Mutations in an antibody Fv against a DUF960 domain-containing protein

Target, DUF960 domain-containing protein from Eubacteriales: MFDKERYITRGIMEQINPLIYLILWEMLDEKDVEEKDYLQVFDLKISEEEEGLQEIIHTQEKYNNSMKFYTNFGVNAKVYVIDTGESETMFLEGEL

Starting antibody Fv (HC is the heavy chain and LC the light chain, each numbered sequentially): VH: QVQLVQSGAEVKKPGASVKVSCKASGYTFTWLFMHWVRQAPGQGLEYMGWIIASSGNTNYAQKFQGRVTMTRDTSISTVYMEVRRLRSDDTAVYYCATDTIESDVWGQGTLVTVSS VL: DIVMTQSPSSLSASVGDRVTITCRASQNVSYFLHWYQHEPGKAPKLLIYAASFLQGGVTSRFSGSGSGTDFTLTISTLQPEDFATYYCLQSLIRSSTFGGGTKVDIK

Structure prediction before any mutation:
Amino acid sequence: MFDKERYITRGIMEQINPLIYLILWEMLDEKDVEEKDYLQVFDLKISEEEEGLQEIIHTQEKYNNSMKFYTNFGVNAKVYVIDTGESETMFLEGEL
Amino acid sequence: QVQLVQSGAEVKKPGASVKVSCKASGYTFTWLFMHWVRQAPGQGLEYMGWIIASSGNTNYAQKFQGRVTMTRDTSISTVYMEVRRLRSDDTAVYYCATDTIESDVWGQGTLVTVSS
Amino acid sequence: DIVMTQSPSSLSASVGDRVTITCRASQNVSYFLHWYQHEPGKAPKLLIYAASFLQGGVTSRFSGSGSGTDFTLTISTLQPEDFATYYCLQSLIRSSTFGGGTKVDIK
Repeated sequence: MFDKERYITRGIMEQINPLIYLILWEMLDEKDVEEKDYLQVFDLKISEEEEGLQEIIHTQEKYNNSMKFYTNFGVNAKVYVIDTGESETMFLEGEL
Repeated sequence: QVQLVQSGAEVKKPGASVKVSCKASGYTFTWLFMHWVRQAPGQGLEYMGWIIASSGNTNYAQKFQGRVTMTRDTSISTVYMEVRRLRSDDTAVYYCATDTIESDVWGQGTLVTVSS
Repeated sequence: DIVMTQSPSSLSASVGDRVTITCRASQNVSYFLHWYQHEPGKAPKLLIYAASFLQGGVTSRFSGSGSGTDFTLTISTLQPEDFATYYCLQSLIRSSTFGGGTKVDIK
């Protein structure tokens, strides 16, 4: 899984800064994930306690990882990546 | 089309202070962070810290804690960086820069020379 | 603060050479490692961001790889304008840190 053509939806393109969604692809590609589920979940949260700090929580069944970084382009969103067998698509919650 | 224009070169004596300005033009303050970096003669780049223009919140690299103060005046789109108790090894070109990732914009640099 | 160790500190190369520069972080910085080119008298220029992504307007002769603690910048075919000093920068934690730099000189 996750070795196919990659797409992002218009919603992602319009609402998520390119640096952030590129980092989501990198988190998905991390070698420490032994078995990738067909659905990957990313919770994007701007820290309420530290200005300018973006937090990302990446989850799938039996795997959890997180990342924090400072950015001017922070966003609150839930983002999914799904492997349909033919393609891999990143989309916003509620979009598909 | 953001430009950062810094104040001019300065010559100071040891023990004095210097305050360098960095004015953003061609765009409003939509970026949160303004970074400061310096390079002493014959040395590498050295990160000094950042200020969030909208709030005035700051973070200083450990080496500069206690000697550096960053402030801003949002009415003129300007941030300031002050180094106190100057030493000869503070001689450097000082740069302001925006966020490195989407808008890699640097000021032209300000030479500060500290000599007796 | 995170310490960034660059290798080598300097190198000599000819036009057309492949150049490889490494950077090691004292702790995991994930993908938040960026590469800058710096010429004396000019501001630094971003080449590669997030370990491997080419900044807009930068020639594809530059490439980056790595994650976590070990990172590499490669110049595939060195050109006259590439003789400069190269720095890595980590941006994961509150206080960014530059590596010590790698000076690339004409052989």

Every structure and every verdict on binding below is computed; no measured affinity backs any of them.

1. Problem: The first mutant carries HC L32E in CDR-H1, with LC L92W and LC R94I in CDR-L3. In the working design, HC L32 lightly touches target G52, T71 and N72, and LC L92 brushes F69. LC R94 forms a salt bridge with E50 and lies against Y70. What happens when all three change?
Solution: The mutant is predicted to diminish binding, so the working design stays as it is. The model can't place this mutant reliably on the target, so no new contacts can be read. One likely factor is that I94, being uncharged, can't pair with the acidic E50, though the three mutations aren't separated.

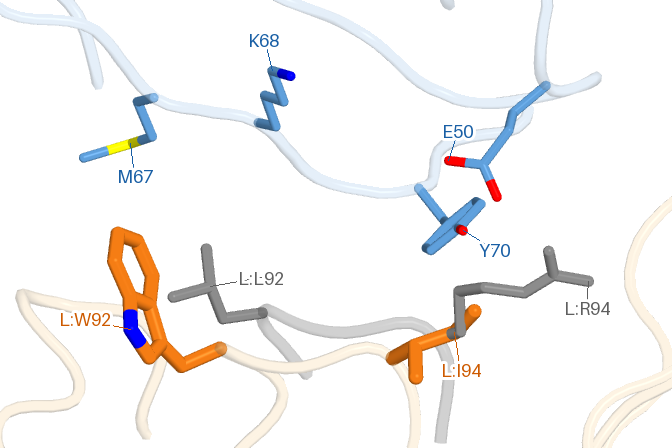
Close-up of LC R94I and LC L92W, with the old side chains in gray, the new ones in orange and target residues E50, M67, K68 and Y70 in blue. These views use one predicted model apiece and draw its polar contacts as dashes; the description keeps to bonds found in a majority of the models.

2. Problem: HC L32Q puts a polar amide in CDR-H1, where L32 grazes G52, T71 and N72. LC F53Y adds a hydroxyl in CDR-L2, where F53 rests against L22. Does the pair improve the working design?
Solution: No, it is predicted to be harmful, and neither mutation is kept. The mutant has no dependable modelled pose, which leaves the fate of both contacts open. Q32 is more polar than leucine and may suit a packing position less well, but the result belongs to the pair.

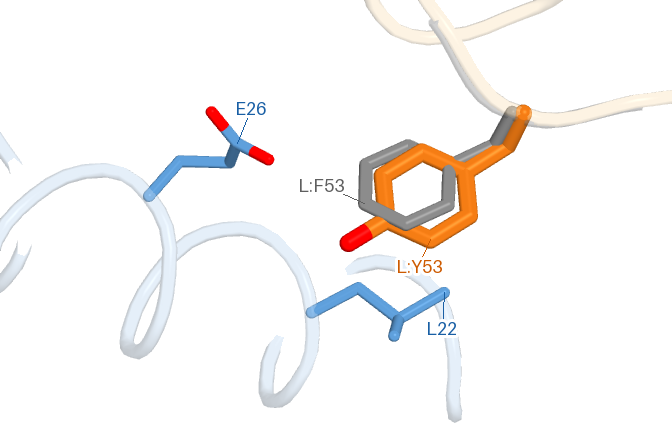
Close-up of LC F53Y, the mutant laid onto the earlier design's pose, with target residues L22 and E26.

3. Problem: HC F33 in CDR-H1 packs against G52, Y70, T71 and N72, and its backbone hydrogen-bonds to N72. HC I101 in CDR-H3 has no steady contact with the target. What do HC F33R and HC I101Y do together?
Solution: Binding is predicted to diminish, and the working design is unchanged. No pose is firm enough to show where R33 or Y101 goes. A plausible cost is the loss of the aromatic ring at 33, since arginine brings charge and flexibility instead. Y101 may also contribute.

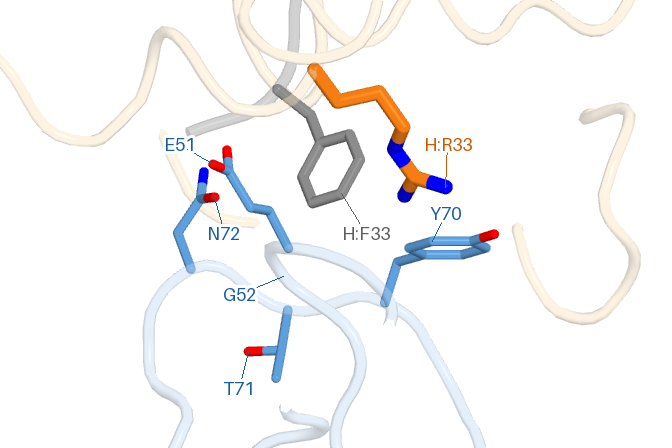
Close-up of HC F33R with target residues E51, G52, Y70, T71 and N72.

4. Problem: LC Y31 in CDR-L1 lies against E26, a residue on a target helix, while LC L92 in CDR-L3 just reaches F69. The mutant has LC Y31S, which removes a large ring, and LC L92I, which only reshapes an aliphatic side chain. Is it better or worse?
Solution: Worse: the pair is predicted to be harmful and is set aside. The modelled complex is too uncertain to list new contacts. Serine is much smaller than tyrosine, so lost contact area at 31 is a reasonable suspect, though not a proven one.

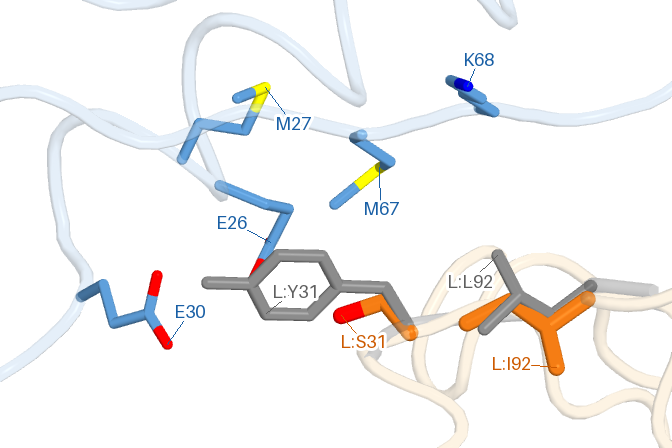
Close-up of LC Y31S and LC L92I, the mutant laid onto the earlier design's pose, with target residues E26, M27, E30, M67 and K68.

5. Problem: HC I101 in CDR-H3 still has no steady target contact, and LC L92 in CDR-L3 still only brushes F69. Now HC I101W and LC L92F enter together, each placing an aromatic ring where an aliphatic side chain was. What follows?
Solution: The pair is predicted to boost binding, and both mutations are carried into the working design. W101 now packs against Q15, I16, N17 and F73, while F92 makes only slight contact, with M67. The broad tryptophan probably supplies much of the gain by covering surface that isoleucine left untouched, but the two mutations are not tested apart.

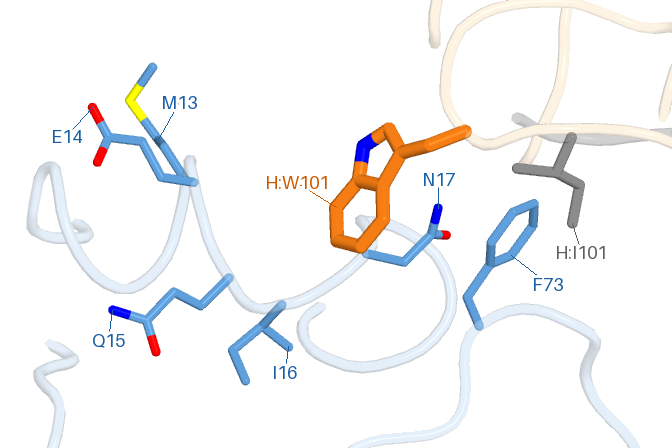
Close-up of HC I101W, the old binder laid onto the new pose, with target residues M13, E14, Q15, I16, N17 and F73.

6. Problem: Three positions change: HC W101F in CDR-H3, LC Y49W in the framework and LC F53D in CDR-L2. W101 covers Q15, I16, N17 and F73; Y49 rests on P18; F53 sits against P18, Y21 and L22. Can the working design absorb all three?
Solution: It can't. The mutant is predicted to be severely harmful, and the working design stands. No credible pose emerges, so the new side chains can't be traced. An aspartate at 53 would bring negative charge to a largely greasy patch, which is one likely problem among the three changes.

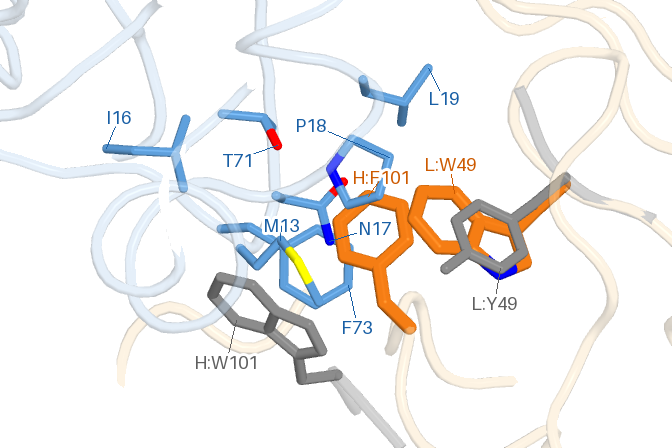
Close-up of HC W101F and LC Y49W, the mutant laid onto the earlier design's pose, with target residues M13, I16, N17, P18, L19, T71 and F73.

7. Problem: A single mutation, LC A50W, replaces the smallest side chain in CDR-L2 with the largest. A50 touches L19 on the target. Does more bulk here help?
Solution: The mutation is predicted to be harmless, with binding about the same, and it is not carried forward. W50 does reach further, packing against L19, L22 and I23. Elsewhere, though, HC W50 loses its packing on Y70, HC D99 its hydrogen bond to N72, and LC Y31 its contact with L22. These losses may offset the added hydrophobic contact.

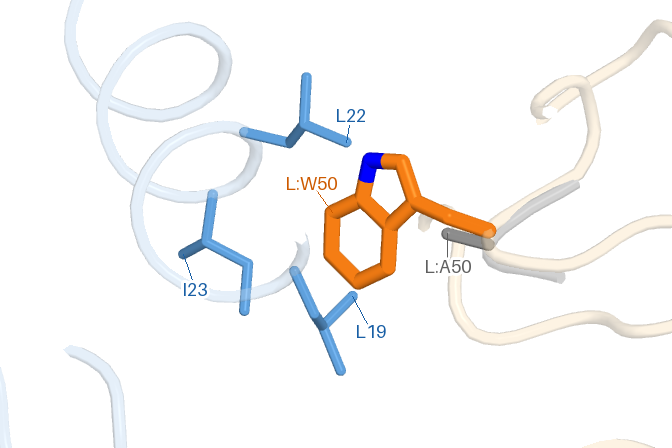
Close-up of LC A50W, the old binder laid onto the new pose, with target residues L19, L22 and I23.

8. Problem: HC F33W enlarges the CDR-H1 ring that packs against G52, Y70, T71 and N72 and whose backbone hydrogen-bonds to N72. HC I52S swaps a greasy CDR-H2 side chain, which lies against E51, for a small hydroxyl. What is the combined effect?
Solution: There is no real change; the pair is predicted to be harmless, and the working design keeps F33 and I52. W33 still packs against G52, T71 and N72 but loses Y70 and the backbone bond. S52 hydrogen-bonds to E51, as N57 now does, while S54 loses its own bond to E51. HC L32 gains F73, but HC W50 lets go of Y70 and the backbone of D99 lets go of N72. Gains and losses seem to balance.

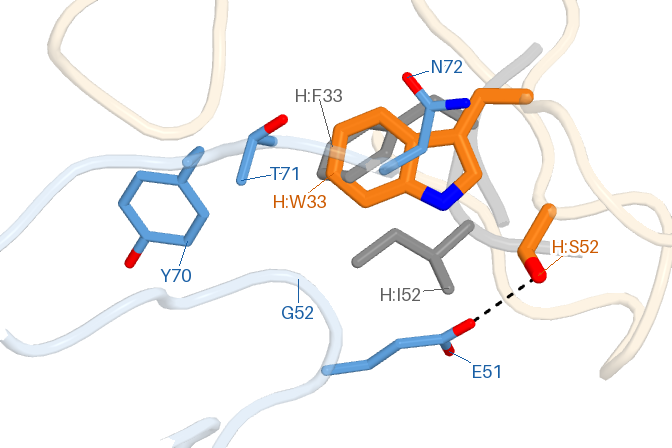
Close-up of HC F33W and HC I52S with target residues E51, G52, Y70, T71 and N72.

9. Problem: LC S30 in CDR-L1 hydrogen-bonds to E26. The lone mutation LC S30D makes this position acidic. Is that a good trade?
Solution: It is predicted to be helpful, and D30 joins the working design. The contacts don't explain why. D30 only skims M67, and the bond to E26 is gone. LC Y49 gains L22, yet HC D99 loses its hydrogen bond to N72, LC Y31 loses L22 and LC F53 loses P18. Because the mutation stands alone, the credit is its own, but the cause stays open.

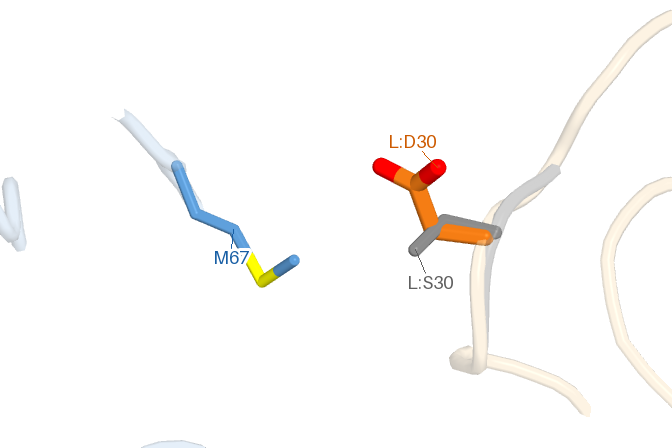
Close-up of LC S30D, the old binder laid onto the new pose, with target residue M67.

10. Problem: The next mutant combines HC S55L in CDR-H2, HC D99T in CDR-H3 and LC F53P in CDR-L2. S55 hydrogen-bonds to E51, the backbone of D99 hydrogen-bonds to N72, and F53 packs against L22 and E26. How does the working design fare with all three?
Solution: Binding is predicted to diminish sharply, and none of the three is kept. The mutant can't be docked with any certainty in the model. A leucine side chain can't hydrogen-bond to E51 as serine does, which may account for part of the loss; the shares of the other two are unknown.

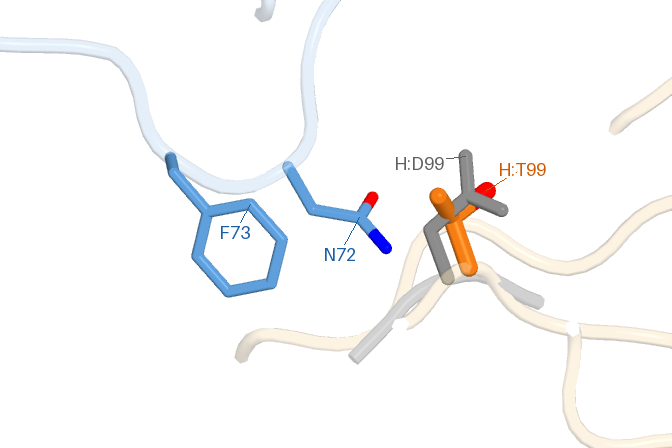
Close-up of HC D99T, the mutant laid onto the earlier design's pose, with target residues N72 and F73.

11. Problem: LC F53W keeps an aromatic ring in CDR-L2 but widens it, at a site that contacts L22 and E26. LC I93T makes a CDR-L3 side chain smaller and more polar, where I93 lightly touches K68 and Y70. Help or hindrance?
Solution: Help: the pair is predicted to boost binding, and the working design takes both. The listed contacts don't show why. W53 packs against L22, without the earlier contact to E26, and T93 merely grazes Y70. The gain belongs to the two mutations jointly.

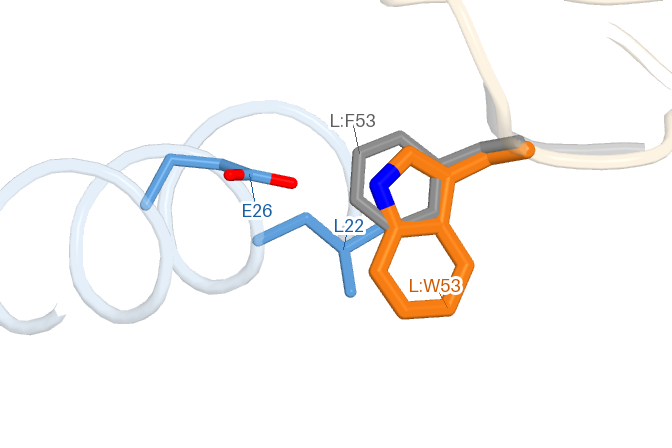
Close-up of LC F53W with target residues L22 and E26.

12. Problem: HC W101 in CDR-H3 now packs against Q15, I16, N17, P18 and F73, and LC D30 in CDR-L1 lies against M67. The mutant carries HC W101E and LC D30S, the latter restoring the starting residue. What becomes of binding?
Solution: It is predicted to diminish, and W101 and D30 both stay. E101 keeps only F73 from tryptophan's long list, and S30 barely reaches M67, although HC D99 picks up F73. Glutamate lacks the broad aromatic surface of tryptophan, which probably matters here, but the return to serine may cost something too.

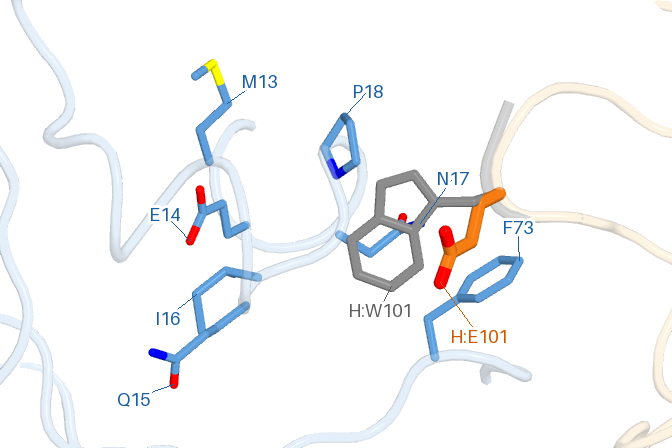
Close-up of HC W101E with target residues M13, E14, Q15, I16, N17, P18 and F73.

13. Problem: HC I52S returns in CDR-H2, where I52 packs against E51. With it come HC D99E in CDR-H3, where the backbone of D99 hydrogen-bonds to N72, and LC T93S in CDR-L3, where T93 lightly touches Y70. What do these small changes add up to?
Solution: The mutant is predicted to be helpful, and all three mutations enter the working design. S52 hydrogen-bonds to E51. E99 packs against T71, N72 and F73, and its side chain hydrogen-bonds to T71 and to the backbone of N72, while its own backbone bond to N72 persists. S93 still only grazes Y70. HC L32 gains E51 as HC F33 loses N72. Glutamate's extra length may be what lets it reach these partners, though the credit remains shared.

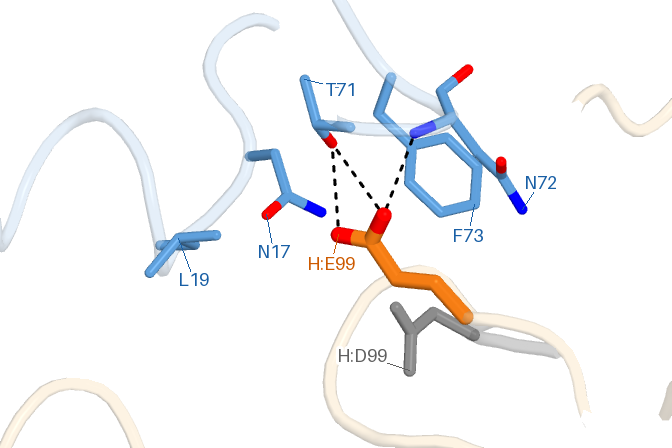
Close-up of HC D99E with target residues N17, L19, T71, N72 and F73.

14. Problem: Three light-chain positions change: Y31K in CDR-L1, W53L in CDR-L2 and R94K in CDR-L3. Y31 packs against I23, E26, E30 and M67 and hydrogen-bonds to E30. W53 packs against L22 and hydrogen-bonds to E26. R94 pairs with E50 and rests on Y70. Does an extra positive charge at 31 pay off?
Solution: Not in this company: the mutant is predicted to be harmful, and the working design holds. K31 gains a salt bridge with E26 but keeps only I23 and E26 as packing partners. L53 retains L22 alone, K94 retains Y70 without the salt bridge, and LC Y49 loses L22. One new charge pair probably doesn't make up for so much lost contact.

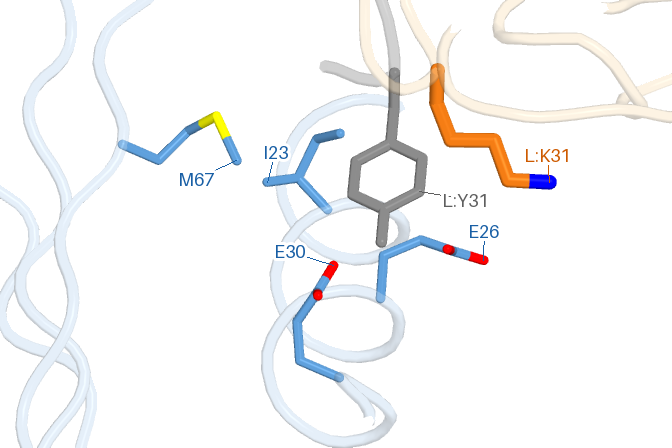
Close-up of LC Y31K with target residues I23, E26, E30 and M67.

15. Problem: HC L32 in CDR-H1 now packs against E51 and N72, LC D30 against M67, and LC R94 holds its salt bridge with E50 while resting on Y70. What happens with HC L32D, LC D30S and LC R94K?
Solution: The mutant is predicted to diminish binding severely, and nothing is carried forward. K94 keeps both of arginine's contacts, and S30 hydrogen-bonds to E26, yet D32 touches only N72, and faintly. HC T98 loses its hydrogen bond to N72, and HC E99 loses T71. An acidic side chain near the acidic E51 is likely to be unfavorable, though the three mutations are not separated.

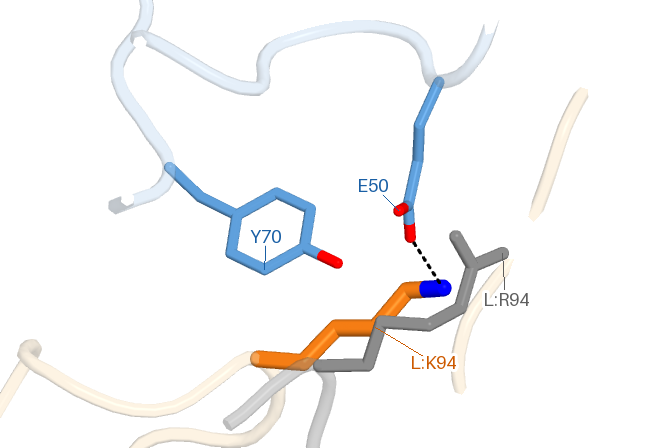
Close-up of LC R94K with target residues E50 and Y70.

16. Problem: Two asparagines come in: HC L32N in CDR-H1, replacing the leucine that packs against E51 and N72, and HC S55N in CDR-H2, replacing the serine that hydrogen-bonds to E51. Both new side chains are polar and uncharged. Are they tolerated?
Solution: They are not; the pair is predicted to be strongly harmful, and L32 and S55 remain. The model offers no pose worth reading in detail. Asparagine is a poorer hydrophobic partner than leucine, which may explain some of the loss, but S55N can't be cleared.

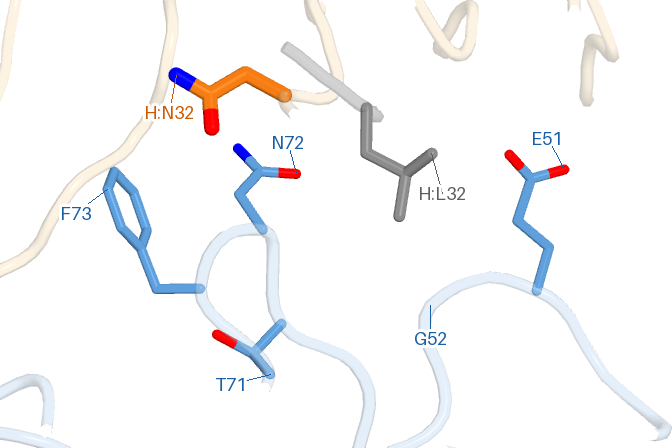
Close-up of HC L32N with target residues E51, G52, T71, N72 and F73.

The overall best is therefore the working design left by the thirteenth mutant. It differs from the start by HC I52S, D99E and I101W and LC S30D, F53W, L92F and I93S, and it is predicted to bind far better than the start.

Final design: VH: QVQLVQSGAEVKKPGASVKVSCKASGYTFTWLFMHWVRQAPGQGLEYMGWISASSGNTNYAQKFQGRVTMTRDTSISTVYMEVRRLRSDDTAVYYCATETWESDVWGQGTLVTVSS VL: DIVMTQSPSSLSASVGDRVTITCRASQNVDYFLHWYQHEPGKAPKLLIYAASWLQGGVTSRFSGSGSGTDFTLTISTLQPEDFATYYCLQSFSRSSTFGGGTKVDIK

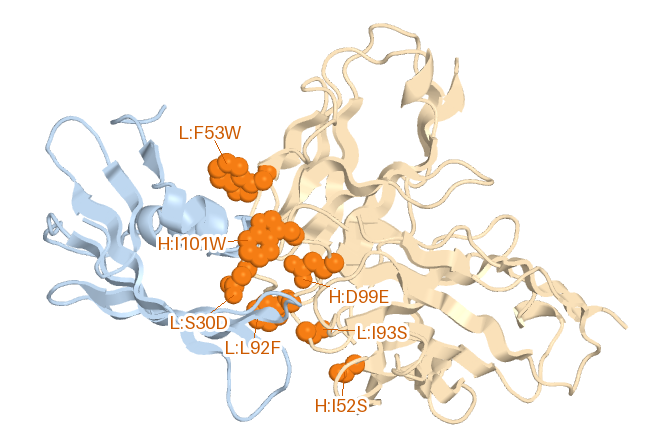
The whole final complex, with the target in pale blue, the binder in pale orange and the side chains that differ from the start as orange spheres.

What this target wants from a binder

The predictions favor matching each part of the surface with its own chemistry. Around target Q15, I16, N17, P18 and F73, they favor a broad aromatic at HC 101: tryptophan arrives in a helpful pair, while phenylalanine and glutamate appear only in harmful sets.

The acidic E50 and E51 favor small hydroxyls at HC 52 and 55 and a positive charge at LC 94. Arginine is the safer choice there, since lysine appears only in harmful sets, even when it keeps the salt bridge. S52 is harmless in one pair and part of a helpful trio.

At Y70, T71 and N72, an aromatic at HC 33 and glutamate at HC 99 look suitable. HC 32 favors leucine; E, Q, D and N all come in harmful mutants, though never alone.

Along the helix bearing L22, I23 and E26, the predictions favor tyrosine at LC 31 and tryptophan at LC 53. Serine or lysine at 31, and tyrosine, aspartate, proline or leucine at 53, all occur in harmful combinations. Extra bulk at LC 50 is harmless but brings no gain.

Aspartate at LC 30 is the one helpful mutation tested alone, and its contacts don't say why. Most other lessons rest on combined changes, so testing those mutations singly would be the natural next step.